The surface covered by the binder comprised a pair of target helices, the loop following them and adjacent strands, combining hydrophobic side chains with exposed backbone and a few polar groups. The target was an EthD domain-containing protein from Winogradskyella, and the binder was a 93-residue minibinder that engaged it mainly through its third and fourth helices. All structures and effects on binding were computational predictions, not measurements.

Target sequence: MFKISVLYNNPENPSAFDAYYKEKHMPLVNQIEGLLNFELTRISSGPGGSPTDYYLLAELYFRDEEQMHESMGSPEGQATVDDLANFASAGVQIMVGKTVEW

Starting binder sequence: SLSDEELRRLFEELARAVAEAIDAGDKKRASRILLEFLLKHPEYSSSSAFLKAVGRYVGDKKLAAKVIRVIIFAELGGYPPYREAKEEVERER

In silico complex, binder last:
């Protein structure tokens, strides 16, 4: 499989971030065709309960790299990316890669 | 180093130029404007640093979304307008 990982920095207003993500962003993501799985992880602390700079990890799974490009290049994919400007102003890190079977 | 006011002008000008190219349907020119900006300001070449700066300095969310679109699709790989713009810049060196 091929995966996009989106790592969100801590927002200034976590409650506003969560509300927007659930009510506005998730419906956009759910319209993307070819998305095999969509996982969200709340990051609450670092090792041993230490502070972390990160708040949320989103992971989007696709059959392969070609499917990822087709899905994200669609109007629905573009709308999802455009929407980052509305709630992700604290910053994100984007990583892409192929899952490995070791 | 640039002040907050200087950075605001810098990122607002970038966002307007990229948006103008997108509105003209010229995705390759939009990609080239962004690429040349990042070559000149390598401290913003990571998507984390770039999106943070756009969020801080570009108040118009429509302009911000257009700039964010270009850098995110460039990072996803296989975005032809950005790849083509990068190849052109590399040939000119």
């Amino acid at each position: 499989m091929f995966k996009i990982s989106v790592l969100y920095n801590n927002p200034e207003n976590p409650s506003a971030f969560d509300a927007y993500y659930k009510e506005k962003h998730m419906p956009l993501v759910n319209q993307i065709e070819g998305l095999l799985n969509f996982e969200l992880t709340r990051i609450s602390s670092g090792p041993g309960g230490s502070p972390t700079d990160y708040y949320l990890l989103a992971e989007l799974y696709f059959r392969d790299e070609e499917q990822m490009h087709e899905s994200m290049g669609s109007p629905e994919g573009q709308a999802t990316v455009d929407d980052l400007a509305n709630f992700a102003s604290a910053g994100v890190q984007i990583m892409v890669g192929k899952t490995v079977e070791w | 180093s640039l002040s907050d006011e200087e950075l605001r002008r810098l990122f607002e000008e970038l966002a307007r130029a990229v948006a103008e190219a997108i509105d003209a349907g010229d995705k390759k020119r939009a990609s080239r404007i962004l690429l040349e900006f990042l070559l000149k300001h390598p401290e913003y070449s990571s998507s984390s640093a770039f999106l943070k700066a756009v969020g801080r300095y570009v108040g118009d969310k429509k302009l911000a979304a257009k700039v964010i679109r270009v850098i995110i699709f460039a990072e996803l790989g296989g975005y032809p307008p950005y790849r083509e713009a990068k190849e052109e810049v590399e040939r000119e060196r």

## Step 1: position 51

Predicted binding improved with methionine in place of Leu51, in the binder's third helix. Leucine had rested against target Val92, whereas methionine also reached Ala88 and Gly91. Its longer, flexible side chain probably followed the target loop more closely. The change entered the working design.

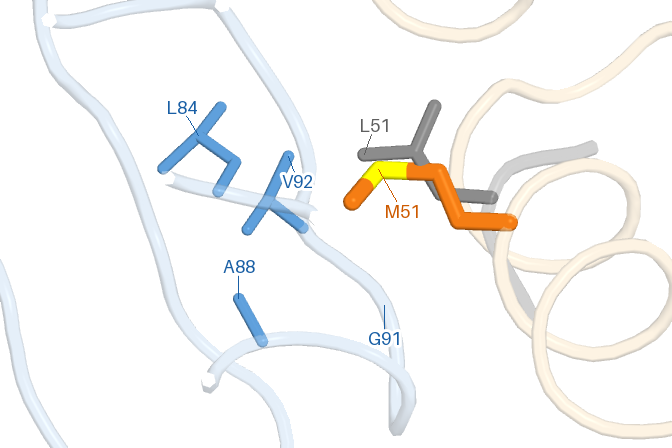
Methionine in place of binder Leu51 near target Leu84, Ala88, Gly91 and Val92, with the old side chain gray, the new one orange and target residues blue, as in all close-ups. Only one of the repeated predictions is pictured each time, with dashes for its possible hydrogen bonds; the description keeps to bonds found in a majority of the models.

## Step 2: positions 47 and 76

When glutamate in place of Ser47 (third helix) and methionine in place of Leu76 (fourth helix) were introduced, the modelled complex was weaker. Serine's hydrogen bond to the target Val92 backbone disappeared, although binder Ser48 gained one, and glutamate only grazed Val92 and Ile94. Methionine kept target Met72 but exchanged Ile4 for Val96. Either a charge beside hydrophobic residues or the loss of Ile4 could have been responsible. Neither change was kept.

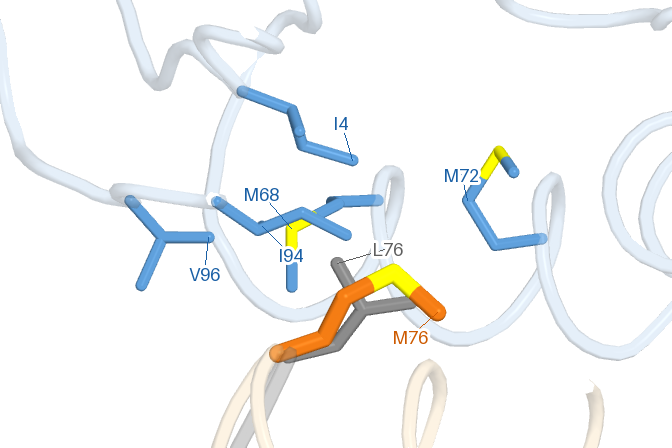
Methionine in place of binder Leu76, with target Ile4, Met68, Met72, Ile94 and Val96.

## Step 3: position 55

The variant with phenylalanine in place of Gly55, in the third helix, was predicted to bind worse and was dropped. Glycine had scarcely met target Ser89, while the ring lay against Ala85, Ala88 and Ser89. However, binder Ser47 and Ser48 lost hydrogen bonds to the target Val92 backbone, and Ser48 lost another to Asn9, suggesting that the added bulk displaced the helix.

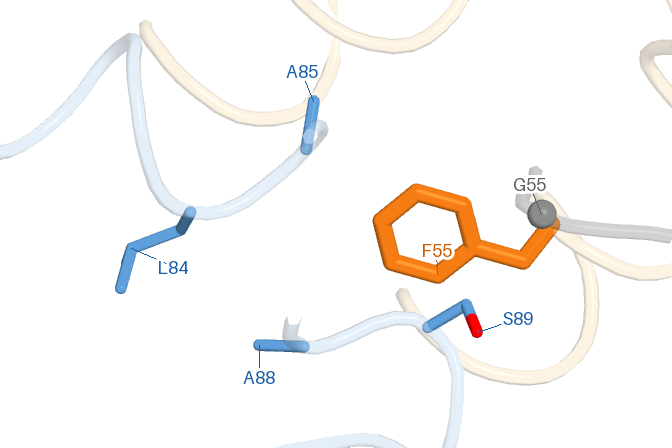
Phenylalanine in place of binder Gly55, with target Leu84, Ala85, Ala88 and Ser89.

## Step 4: position 52

The computed effect of glycine in place of Lys52, in the third helix, was reduced engagement relative to the working design. Lysine had lain against target Ala90, but glycine merely brushed Ser89 and Gly91. Binder Met51 also traded target Ala88 and Gly91 for Leu84. Lysine may therefore have both covered the loop and helped position its neighbour, and it was retained.

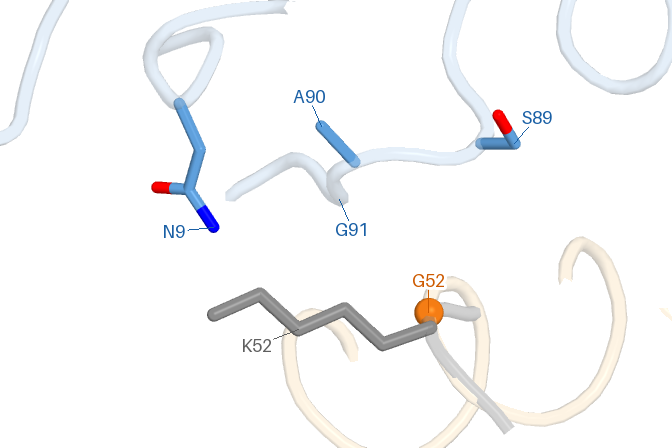
Glycine in place of binder Lys52, with target Asn9, Ser89, Ala90 and Gly91.

## Step 5: position 65

Threonine in place of Ala65, in the fourth helix, was unfavorable for predicted binding. Both residues sat against target Asp82, so the contacts did not explain the decline, although β-branched threonine generally suits helices less well. Alanine stayed.

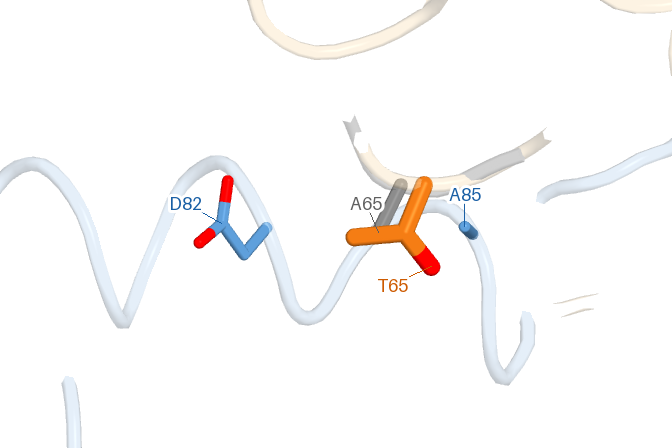
Threonine in place of binder Ala65, with target Asp82 and Ala85.

## Step 6: positions 51 and 72

The model suggested that serine in place of Met51, together with leucine in place of Ile72 in the fourth helix, left affinity far lower. No reliable binding arrangement emerged. Methionine had covered target Ala88, Gly91 and Val92, and isoleucine had nestled among Val81, Leu84 and Ile94. Shortening one hydrophobic contact while reshaping another was presumably too disruptive, but their separate contributions were unresolved. Both changes were discarded.

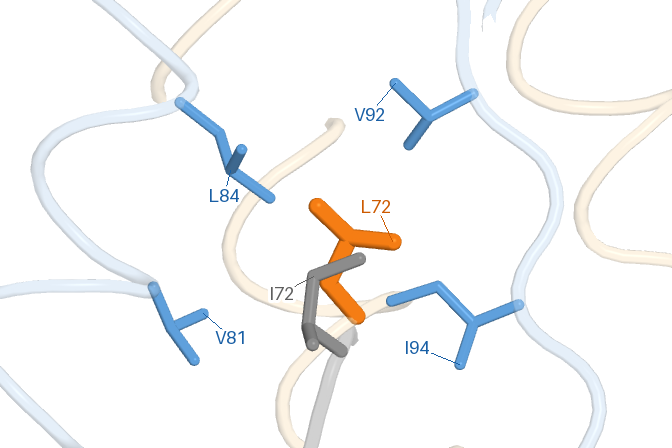
Leucine in place of binder Ile72, with target Val81, Leu84, Val92 and Ile94.

## Step 7: positions 68 and 69

Predicted binding deteriorated sharply with proline in place of Ile68 and valine in place of Arg69, both in the fourth helix. The binder could no longer be placed with confidence. In the starting design, isoleucine had contacted target Ala85 and arginine had formed a salt bridge with Asp82. Valine cannot supply that charge and proline tends to break helices, so either might have sufficed. The pair was rejected.

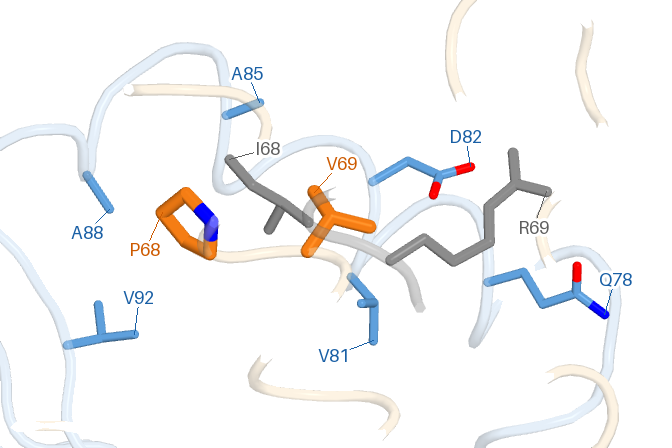
Proline in place of binder Ile68 and valine in place of Arg69, with target Gln78, Val81, Asp82, Ala85, Ala88 and Val92.

## Step 8: position 73

When leucine was introduced in place of Phe73, in the fourth helix, the modelled complex was much weaker, and its geometry was uncertain. The ring had spanned target Met72, Gln78 and Val81. Leucine preserved hydrophobicity but probably lacked the breadth to cover this patch. Phenylalanine remained.

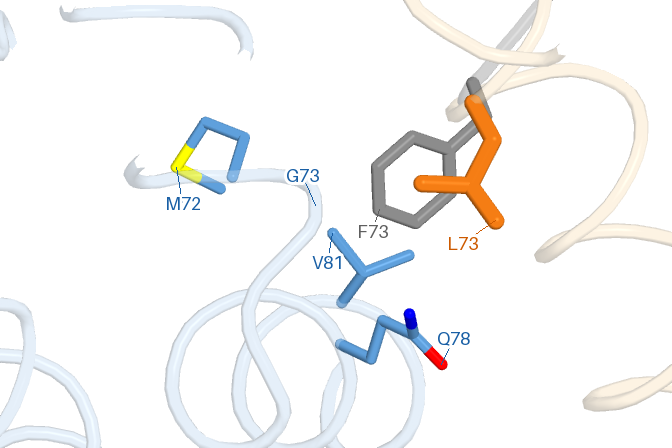
Leucine in place of binder Phe73, with target Met72, Gly73, Gln78 and Val81.

## Step 9: positions 55 and 73

The variant with threonine in place of Gly55 and tyrosine in place of Phe73 showed no clear gain or loss in predicted binding. Threonine made fuller contact with target Ser89. Tyrosine stayed against target Met72 and hydrogen-bonded to its backbone, but gave up Gln78 and Val81. This was consistent with a preference for an aromatic ring at position 73, although the two changes could have offset each other. The working design was unaltered.

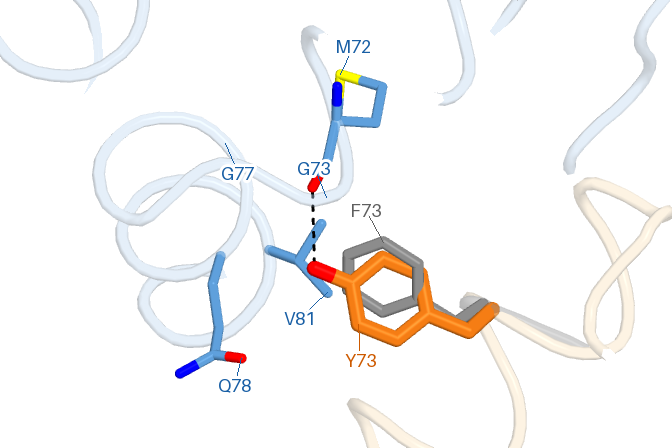
Tyrosine in place of binder Phe73, with target Met72, Gly73, Gly77, Gln78 and Val81.

## Step 10: position 72

Tyrosine in place of Ile72 greatly reduced computed engagement, and the change was set aside. No dependable model of the complex was obtained. The hydrophobic site formed by target Val81, Leu84 and Ile94 apparently fitted isoleucine too closely to admit a large ring bearing a hydroxyl.

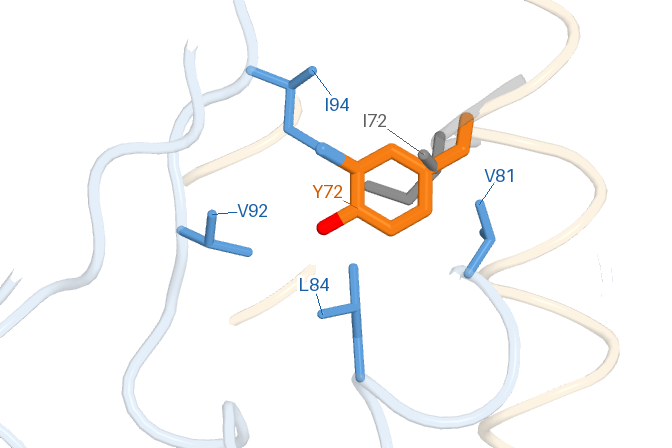
Tyrosine in place of binder Ile72, with target Val81, Leu84, Val92 and Ile94.

## Step 11: positions 52 and 72

Arginine in place of Lys52 with threonine in place of Ile72 was strongly unfavorable for predicted binding. Arginine only skimmed target Asn9, Ser89, Ala90 and Gly91, and binder Met51 again lost Ala88 and Gly91. Threonine retained target Val81 and Ile94 but not Leu84, which binder Ile68 now touched. A smaller, more polar residue may have underfilled the hydrophobic site, though looser loop contacts could also have contributed. Neither change was adopted.

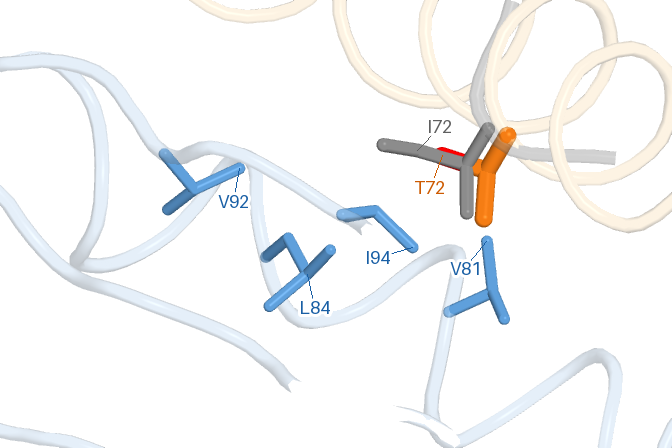
Threonine in place of binder Ile72, with target Val81, Leu84, Val92 and Ile94.

## Step 12: position 69

According to the model, tyrosine in place of Arg69 left affinity far lower. The binder had no well-defined position on the target. As with valine, a neutral residue could not reproduce the salt bridge to target Asp82, and this single change strengthened the inference that the charge pair mattered. Arginine was kept.

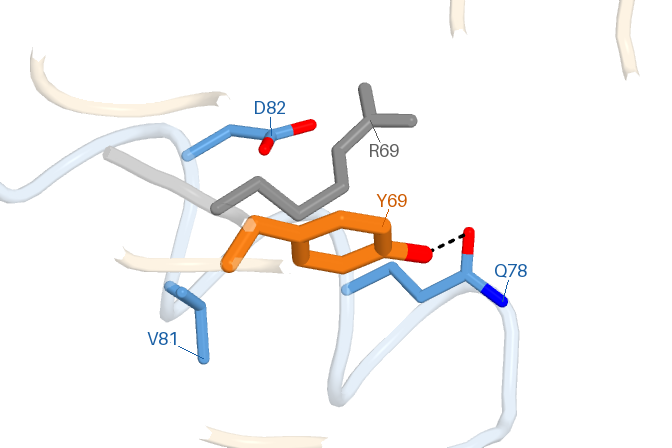
Tyrosine in place of binder Arg69, with target Gln78, Val81 and Asp82.

## Step 13: position 27

Predicted binding declined with glutamine in place of Lys27, in the binder's second helix. Lysine had made marginal contact with target Gln78, and glutamine made no persistent contact. So small a difference did not readily explain the result. The change was not carried forward.

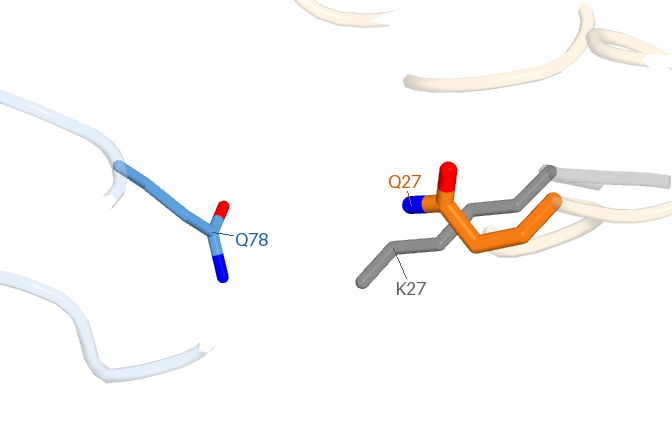
Glutamine in place of binder Lys27, with target Gln78.

## Step 14: positions 76 and 78

When isoleucine in place of Leu76 and serine in place of Gly78, in the loop after the fourth helix, were introduced, the modelled complex was much tighter. Isoleucine preserved leucine's contacts with target Ile4 and Met72 and added Met68 and Val96. Its branched shape may have filled this hollow better than leucine or the methionine tried earlier. Serine hydrogen-bonded to target His69, which Gly78 had hardly touched, while binder Gly77 lost its backbone bond to that histidine. The gain could not be assigned to either change alone, and both entered the working design.

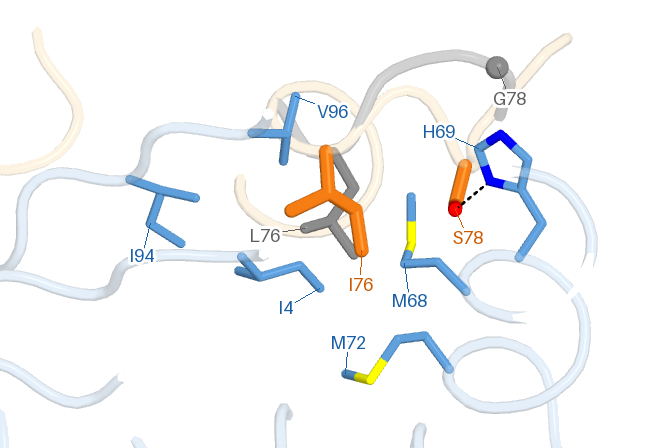
Isoleucine in place of binder Leu76 and serine in place of Gly78, with target Ile4, Met68, His69, Met72, Ile94 and Val96.

## Step 15: position 52

The variant with histidine in place of Lys52 was predicted to bind worse and was dropped. Histidine still met target Ala90, but binder Met51 lost Ala88 and Gly91, and binder Arg69 lost target Gln78. Every replacement of Lys52 had thus coincided with the same Met51 losses, suggesting that lysine helped hold that residue against the loop.

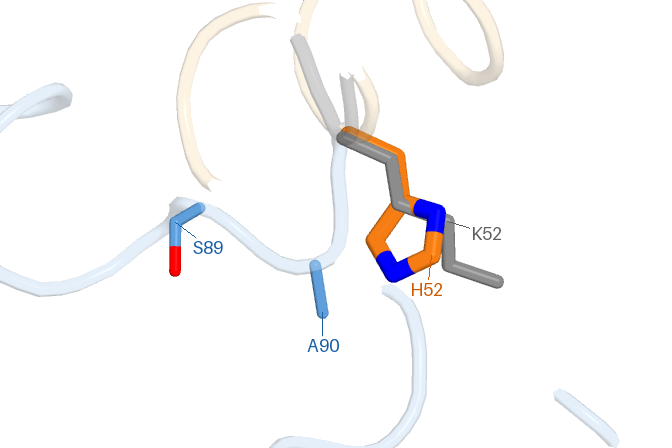
Histidine in place of binder Lys52, with target Ser89 and Ala90.

## Step 16: position 47

Methionine in place of Ser47 improved computed engagement. Serine by then lay only at the fringe of target Val92, whereas methionine settled against it. Binder Ser48 exchanged its backbone-to-backbone bond with Val92 for another hydrogen bond to that backbone, and binder Glu75 gained contact with target Ile94. A nonpolar chain plausibly suited this strand better than serine or glutamate. The change was kept.

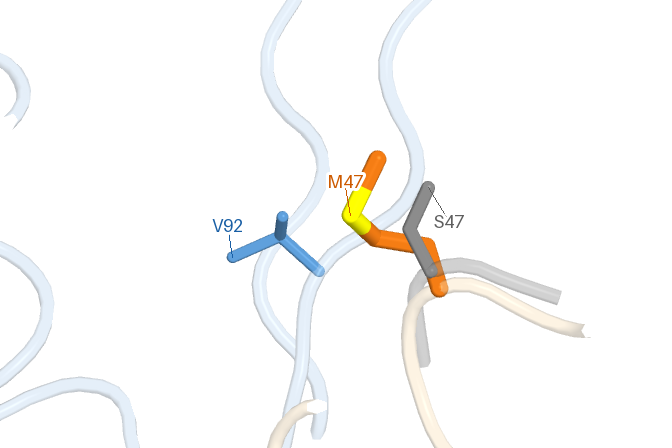
Methionine in place of binder Ser47, with target Val92.

## Final design and target preferences

The best design carried Met47, Met51, Ile76 and Ser78. It was predicted to bind far better than the starting design, through a confidently modelled interface.

Final binder sequence: SLSDEELRRLFEELARAVAEAIDAGDKKRASRILLEFLLKHPEYSSMSAFMKAVGRYVGDKKLAAKVIRVIIFAEIGSYPPYREAKEEVERER

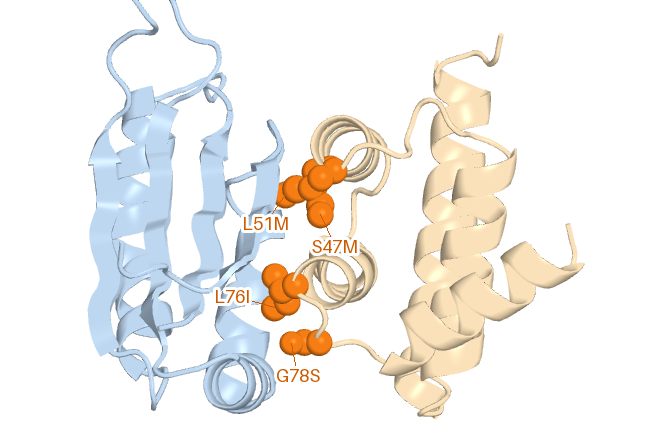
The final complex, with the target pale blue, the binder pale orange and side chains that differ from the start shown as orange spheres.

On the fourth helix, the predictions favored arginine at binder position 69 opposite target Asp82, isoleucine at 72 among Val81, Leu84 and Ile94, and an aromatic ring at 73 against Met72. They also favored isoleucine at 76, against target Ile4, Met68, Met72 and Val96, paired with serine at 78 bonding to His69. On the third helix, they favored methionines at 47 and 51 around target Val92 and lysine at 52 beside Ala90, with binder Ser48 free to hydrogen-bond to Asn9 and the Val92 backbone.

The predictions disfavored neutral residues at binder position 69, tyrosine at 72, leucine at 73, a bulky ring at 55 and the tested replacements of Lys27, Lys52 and Ala65. Glutamate at 47, serine at 51, proline at 68, leucine or threonine at 72 and methionine at 76 fared poorly in combinations and were less certainly implicated.